# Side-chain replacements in a minibinder against a Sporosarcina DUF2524 protein

An arginine sits in the loop between two helices of the DUF2524 domain-containing protein from Sporosarcina. It marks one end of a long site in which nonpolar side chains lie among charged and polar ones.

Target sequence: MNTNAEGEIELLKEQLEKVKQQDRILEEIENRLHKMKDIATYATDHRLSAQERNQLNKQMQEHQAAIKSVENYLTK

Starting sequence of the 69-residue minibinder: QIILRIFRKLYIEQADELLKAFQELVEEEEREEEEEEERARARAIEAIAKADIILDEGRKARKKIRALL

Predicted structure:
Amino acid sequence: MNTNAEGEIELLKEQLEKVKQQDRILEEIENRLHKMKDIATYATDHRLSAQERNQLNKQMQEHQAAIKSVENYLTK
Amino acid sequence: QIILRIFRKLYIEQADELLKAFQELVEEEEREEEEEEERARARAIEAIAKADIILDEGRKARKKIRALL
Repeated sequence: MNTNAEGEIELLKEQLEKVKQQDRILEEIENRLHKMKDIATYATDHRLSAQERNQLNKQMQEHQAAIKSVENYLTK
Repeated sequence: QIILRIFRKLYIEQADELLKAFQELVEEEEREEEEEEERARARAIEAIAKADIILDEGRKARKKIRALL
């Protein structure tokens, strides 16, 4: 039994799931951006040792790469 | 839903800016060039402040969207 009301409900459920998925993706990006902001803040407040420079640069690059990877997960 | 795409773009742009500012500061500290280090620090502080504003606005926008779900 597939009435017009049932079809409209299914379309709304599909759109709701897309919004939920977009929100989850954005949350991951937001979490990574917060971590990058914290690393940058630490670097402005402290002069980094050679070891810290290497470690934090790797972490910054890993966060950026994760954000770009999530972007490539885009709807096409 | 347009709002989510706008903040996604802004977040990606801010990640690029933070990485650039961080790397510039670290590179100038390694080179021990004091004047350029201070300029890089100032640019990093600006990038951090901008990211902070964008993250806060994104958090508010997401809260409103989640309330509709």

Binding was never measured, and all structures and effects described here are computed predictions.

In the starting model, the binder's first helix lay against both target helices. Its second helix ran back along the target from that arginine, Arg47, toward the acidic Glu30, Glu27 and Asp23. Each mutant was made from the best design so far and compared with it, and every replacement was in the binder.

1. The prediction was that Leu4→Gln/Val26→Phe greatly weakened binding. Leu4 had rested on target Gln22 and Leu26, and Val26 on target Arg53, but the mutant could not be placed reliably on the target. A polar amide at position 4 or a bulky ring at position 26 could have been responsible. The starting design was kept.

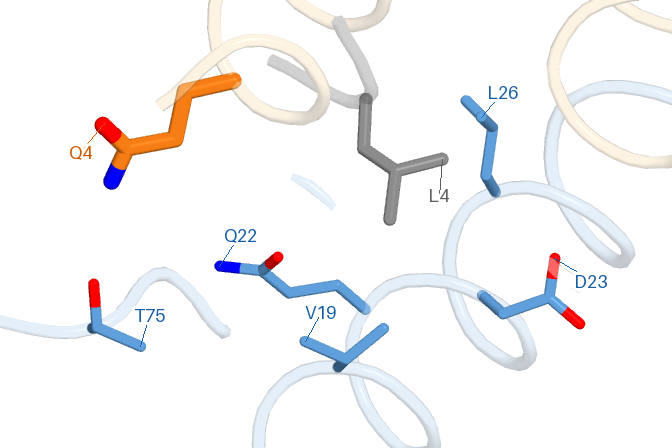
Leu4→Gln is laid onto the earlier pose, with the old side chain gray, the new one orange and target residues, including Gln22 and Leu26, blue. These views use one predicted model apiece and draw its polar contacts as dashes; a bond that most other predictions lack is treated as absent in the text.

2. The Phe22→Tyr change hurt predicted binding. Both rings lay among target Ile39, Ala43, Leu48, Leu56, Asn57 and Met60. Tyrosine added hydrogen bonds to the side chain and backbone of Asn57, while binder Gln23 lost its own bond to that residue. The new bonds may not have repaid the cost of putting a hydroxyl in a largely nonpolar pocket.

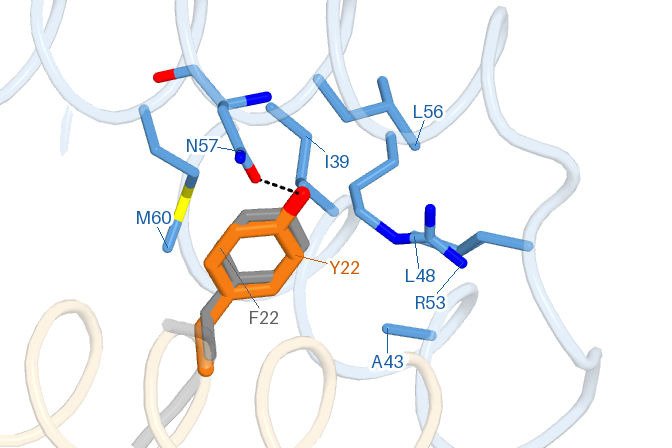
Phe22→Tyr is shown among target Ile39, Ala43, Leu56, Asn57 and Met60.

3. Modelled binding of the Leu25→Phe mutant was weaker than that of the starting design. The ring met target Ala43 and Thr44, as leucine had, but neighbouring binder Phe22 lost target Leu48 and gained Ala40. The larger side chain may have disturbed the local fit, although the contacts gave no clear cause.

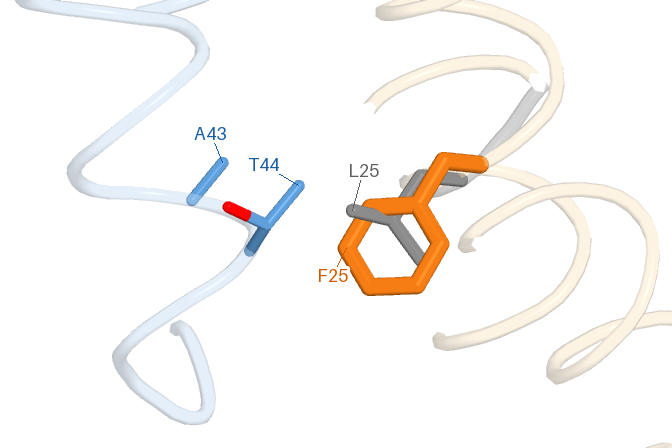
Leu25→Phe is shown beside target Ala43 and Thr44.

4. The Asp16→Lys replacement enhanced predicted affinity. Aspartate had formed a hydrogen bond with target Gln64, which lysine only grazed. Elsewhere, binder Leu4 reached target Asp23 and binder Ala51 reached target Lys37, while binder Phe22 lost target Leu48. These shifts did not readily explain the gain, which may have reflected lysine's greater preference for helices. The mutant became the best design so far.

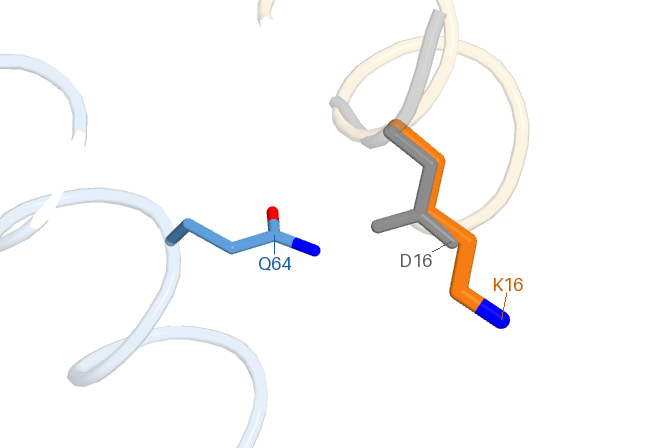
Asp16→Lys is shown beside target Gln64.

5. Consider Leu25→Glu. Relative to the best design so far, computed affinity was sharply lowered. Leucine had covered target Ala43 and Thr44, whereas glutamate gave no dependable model of the complex. A carboxylate there would probably have shed water without finding a compensating charge.

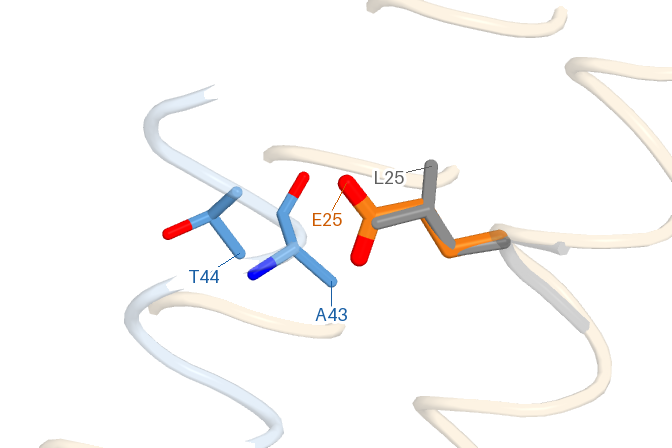
Leu25→Glu is shown with target Ala43 and Thr44.

6. For the Tyr11→Thr/Leu19→Phe mutant, predicted affinity stayed about level. Threonine kept contact with target Ile29, Glu30 and Leu33, but gave up Leu26 and the hydrogen bond to Glu30. Phenylalanine retained target Met60 and Gln64 and added Met36 and Gln61. Loss and gain may have cancelled, or both may have been small. Neither replacement was kept.

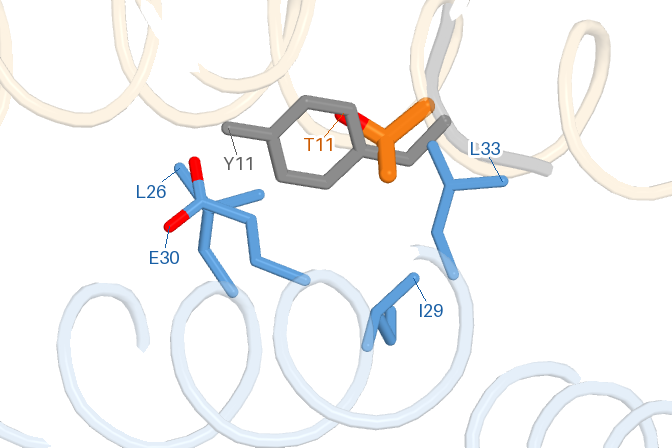
Tyr11→Thr is shown with target Leu26, Ile29, Glu30 and Leu33.

7. Glu37→Asp was predicted to weaken binding severely. Glutamate, in the binder's second helix, had formed a salt bridge with target Arg47. Aspartate carries the same charge on a side chain one methylene shorter, and it scarcely reached the arginine. The pairing therefore appeared to depend on length as well as charge.

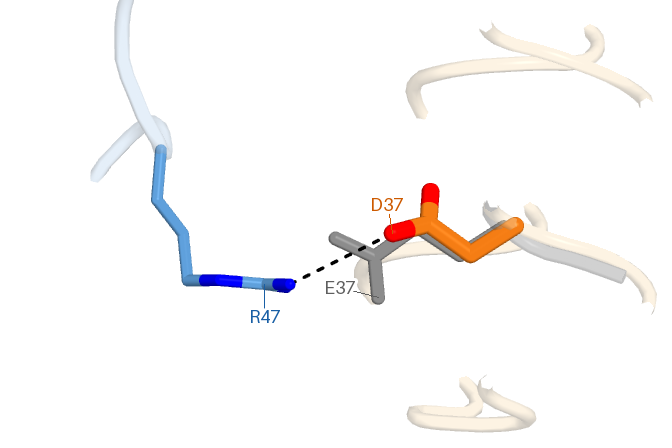
Glu37→Asp is shown beside target Arg47.

8. The Phe7→Lys/Leu69→Thr change badly hurt modelled binding. Phe7 had only brushed target Leu26, while Leu69, the binder's last residue, had lain against target Leu16 and Val19. No reliable arrangement emerged for the mutant. Both replacements made this end of the interface more polar, a plausible cause, but their effects could not be separated.

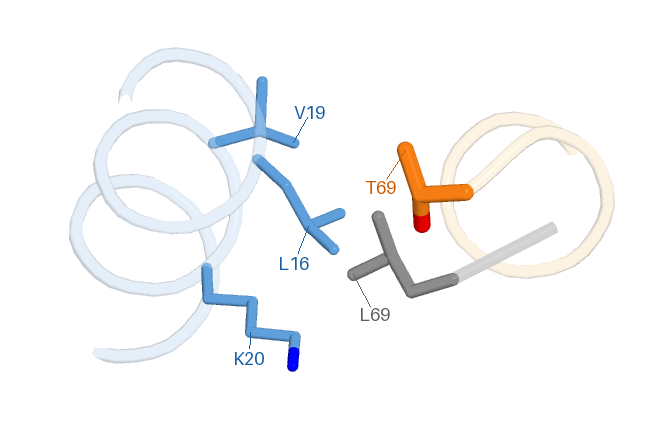
Leu69→Thr is shown with target Leu16, Val19 and Lys20.

9. Predicted binding of the Phe22→Tyr/Glu29→Tyr mutant was on par with that of the best design so far. Tyr22 again formed hydrogen bonds with target Asn57. Glu29 had only skimmed the target loop in the parent, whereas Tyr29 lay against target Arg47 and Leu48 and bonded to the backbone of Ala43. This may have offset a cost of Tyr22, though the parent differed from that of mutant 2. The pair was not adopted.

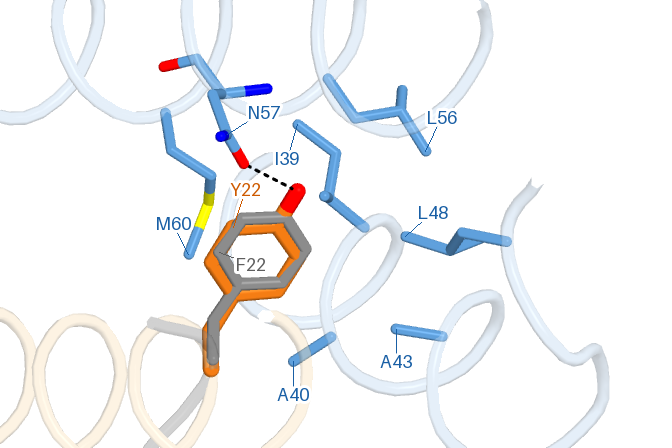
Phe22→Tyr is shown with target Ile39, Ala43, Leu48, Asn57 and Met60.

10. The Phe22→Ile/Gln23→Ser replacements were roughly neutral for computed affinity. Isoleucine touched only target Ala40 and Met60, abandoning most of the ring's partners, and serine lost glutamine's faint contact with target Asn57 and Gln61. The contacts did not explain why these losses were tolerated. The best design so far still carried Lys16 as its only replacement.

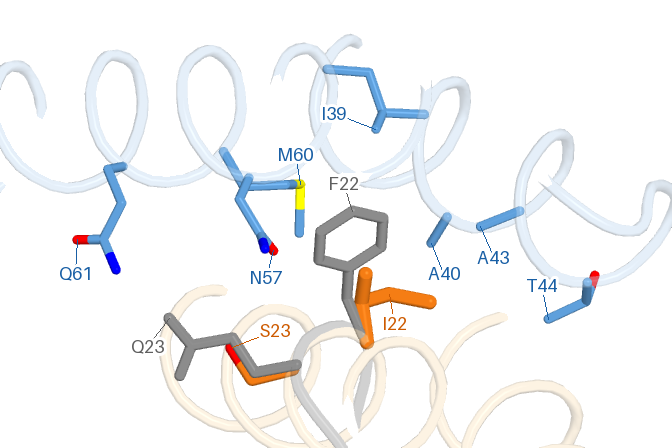
Phe22→Ile/Gln23→Ser is shown with target Ala40, Asn57, Met60 and Gln61.

11. With Ala44→Leu/Glu57→Leu, predicted affinity was raised. Binder Ala44 had hardly reached target Thr44, but leucine covered both Thr44 and Ala40. Nearby, binder Phe22 regained target Leu48, and binder Glu29 formed a hydrogen bond to that residue's backbone. Binder position 57 had no lasting target contact before or after. Fuller packing at position 44 was a plausible explanation, but it was not isolated. Both replacements were carried forward.

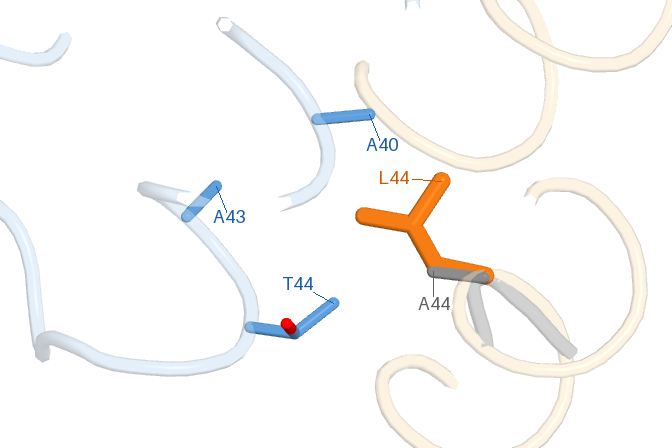
Ala44→Leu is shown with target Ala40, Ala43 and Thr44.

12. For the Phe22→Ile/Glu29→His mutant, modelled affinity fell. Isoleucine retained only target Ala43 and Met60 from the pocket. Histidine lay against target Arg53, giving up the backbone hydrogen bonds that had joined Glu29 to target Arg47 and Leu48. Since Ile22 had been tolerated in mutant 10, the fall may have come from releasing the loop, or from loosening loop and pocket together.

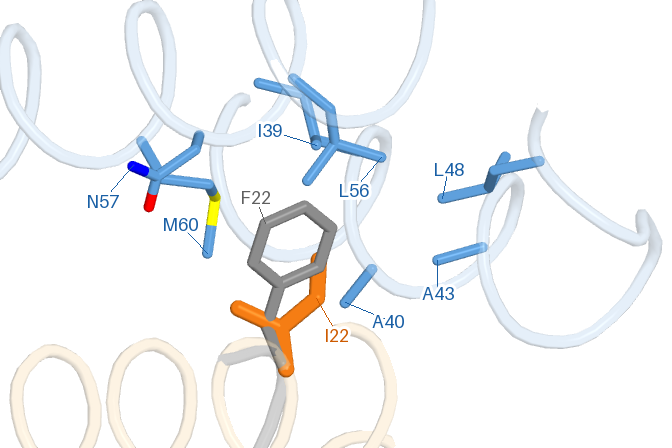
Phe22→Ile is shown among target Ile39, Ala43, Leu48, Leu56 and Met60.

13. The prediction was that Arg41→Glu/Leu44→Trp greatly weakened binding. Both original side chains had rested on target Thr44, with Leu44 also covering target Ala40, and the mutant's position on the target was uncertain. Tryptophan may have been too large, or the charge reversal may have been unfavourable beside the binder's many glutamates.

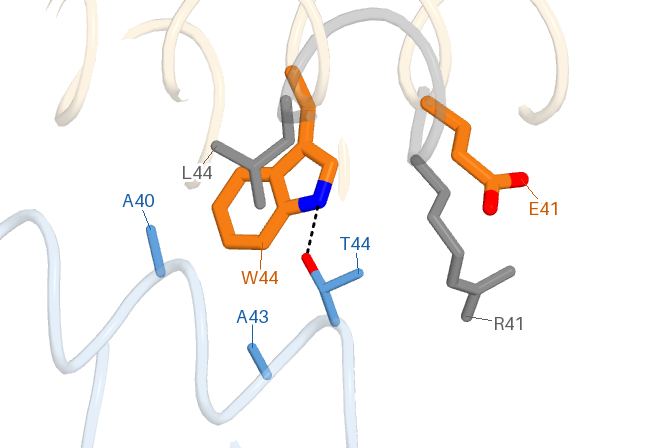
Arg41→Glu/Leu44→Trp is shown with target Ala40, Ala43 and Thr44.

14. The Leu19→Phe change was about neutral for predicted binding. As in mutant 6, the ring added target Met36 and Gln61 to Met60 and Gln64. Meanwhile, binder Phe22 lost target Leu48, and binder Glu29 lost its hydrogen bonds with the target loop. Wider contact in one place was apparently balanced by losses in another, and leucine was retained.

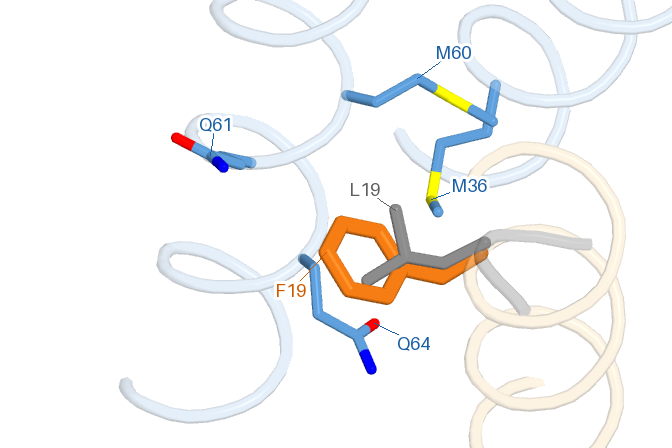
Leu19→Phe is shown with target Met36, Met60, Gln61 and Gln64.

15. Computed binding of the Val26→Ala/Leu55→Ala mutant was weaker than that of the best design so far. Ala26 still met target Arg53. Leu55, however, had spanned target Glu30, Leu33, His34 and Lys37, and alanine merely grazed Glu30. Binder Tyr11 also lost its hydrogen bond to that glutamate. The contacts suggested a gap at position 55, without excluding a cost at position 26.

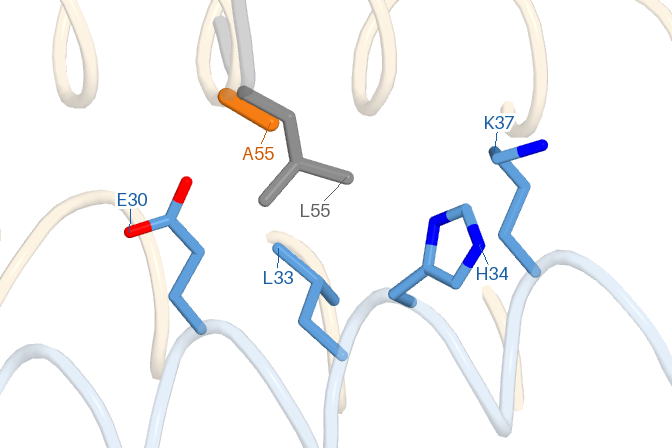
Leu55→Ala is shown with target Glu30, Leu33, His34 and Lys37.

16. The Glu29→Asp/Arg66→Tyr replacements reduced predicted affinity. Aspartate formed salt bridges with target Arg47 and Arg53 in place of the backbone hydrogen bonds at the loop. Arg66 had lain against target Asp23, whereas tyrosine found no stable partner. The new salt bridges seemingly could not make up for the lost bonds, the removal of a positive charge near acidic target residues, or both.

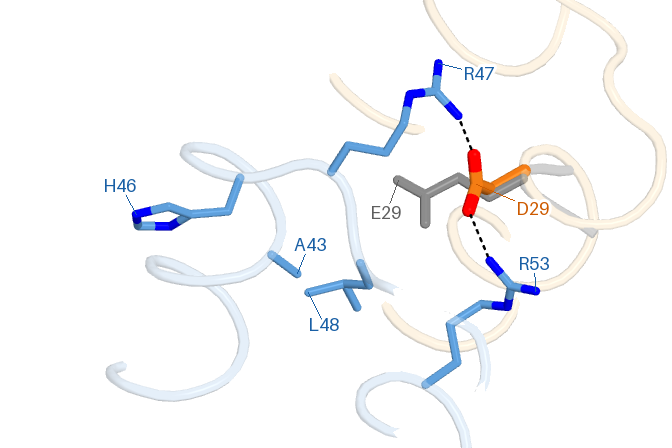
Glu29→Asp is shown with target Arg47, Leu48 and Arg53.

17. Consider Phe7→Met/Leu44→Met. Relative to the best design so far, modelled affinity was lowered. Met7 settled on target Leu26, and Met44 kept target Ala40 and Thr44. However, binder Leu4 lost target Asp23 and Leu26, and binder Glu29 lost its bond to target Leu48. The flexible methionines may have supported their neighbours less well, though neither was tested alone.

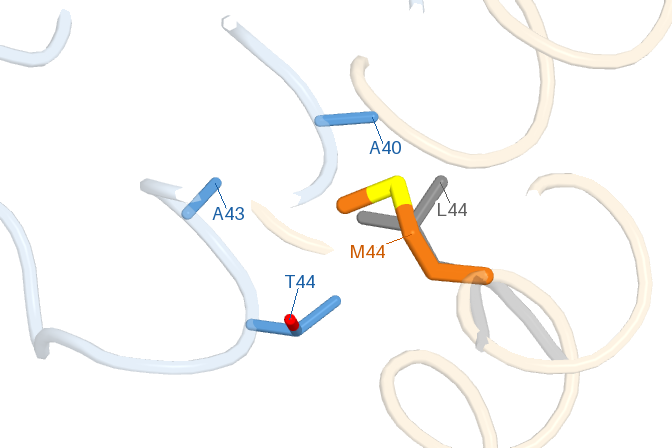
Leu44→Met is shown with target Ala40, Ala43 and Thr44.

18. For the Gln1→Ser/Arg8→Ile mutant, predicted affinity rose. Serine preserved a backbone hydrogen bond with target Gln22. Arg8 had touched target Ile29 and Leu74, whereas isoleucine nestled among target Ile25, Leu26, Tyr73 and Leu74. Binder Arg5 and Lys9 also gained contact with Leu74, and Arg5 bonded to its backbone. This nonpolar patch probably suited isoleucine better than a charged residue, although a contribution from serine remained possible. Both replacements were kept.

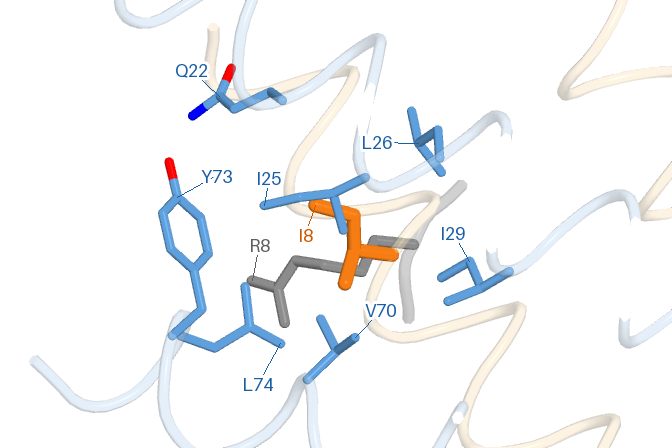
Arg8→Ile is shown among target Ile25, Leu26, Ile29, Tyr73 and Leu74.

Mutant 18 was the best design overall. It carried Gln1→Ser/Arg8→Ile/Asp16→Lys/Ala44→Leu/Glu57→Leu, and its predicted binding was far better than that of the starting design.

Final sequence: SIILRIFIKLYIEQAKELLKAFQELVEEEEREEEEEEERARARLIEAIAKADIILDLGRKARKKIRALL

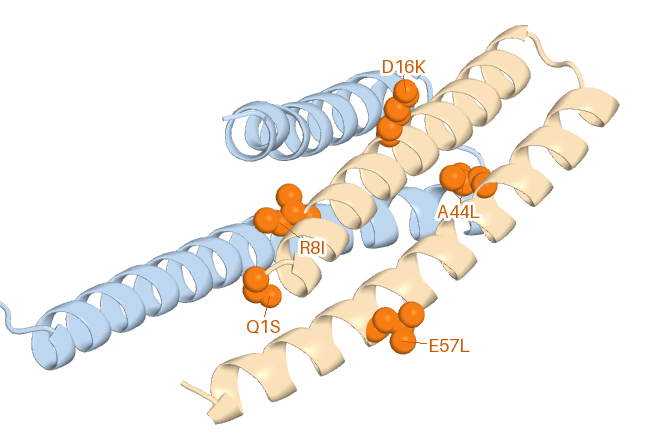
The final complex is shown with the target pale blue, the binder pale orange and the side chains that differ from the start as orange spheres.

Against this target, the predictions favoured a long, mostly nonpolar binder face, carried by Leu4, Ile8, Tyr11, Ile12, Leu19, Phe22 and Leu25 on the first helix and Leu44, Ile48 and Leu55 on the second. Medium-sized aliphatic residues were preferred at positions 8, 25, 44 and 55, although only position 25 was tested alone. Position 19 accepted leucine or phenylalanine. Phenylalanine suited position 22, where tyrosine and isoleucine broke even only alongside certain other replacements.

Around this face, the predictions favoured lysine over aspartate at binder position 16 and a glutamate at position 37, long enough to reach target Arg47. The best model also kept binder Glu29 at the target loop, binder Asp52 paired with target Lys37, and binder Arg62 and Arg66 facing the target's acidic stretch. The changes to avoid were shortening Glu37 and placing a carboxylate or an aromatic ring at position 25. With less certainty, the paired mutants also argued against making binder positions 4, 7 and 69 polar, trimming Leu55, or combining an acid at position 41 with tryptophan at position 44.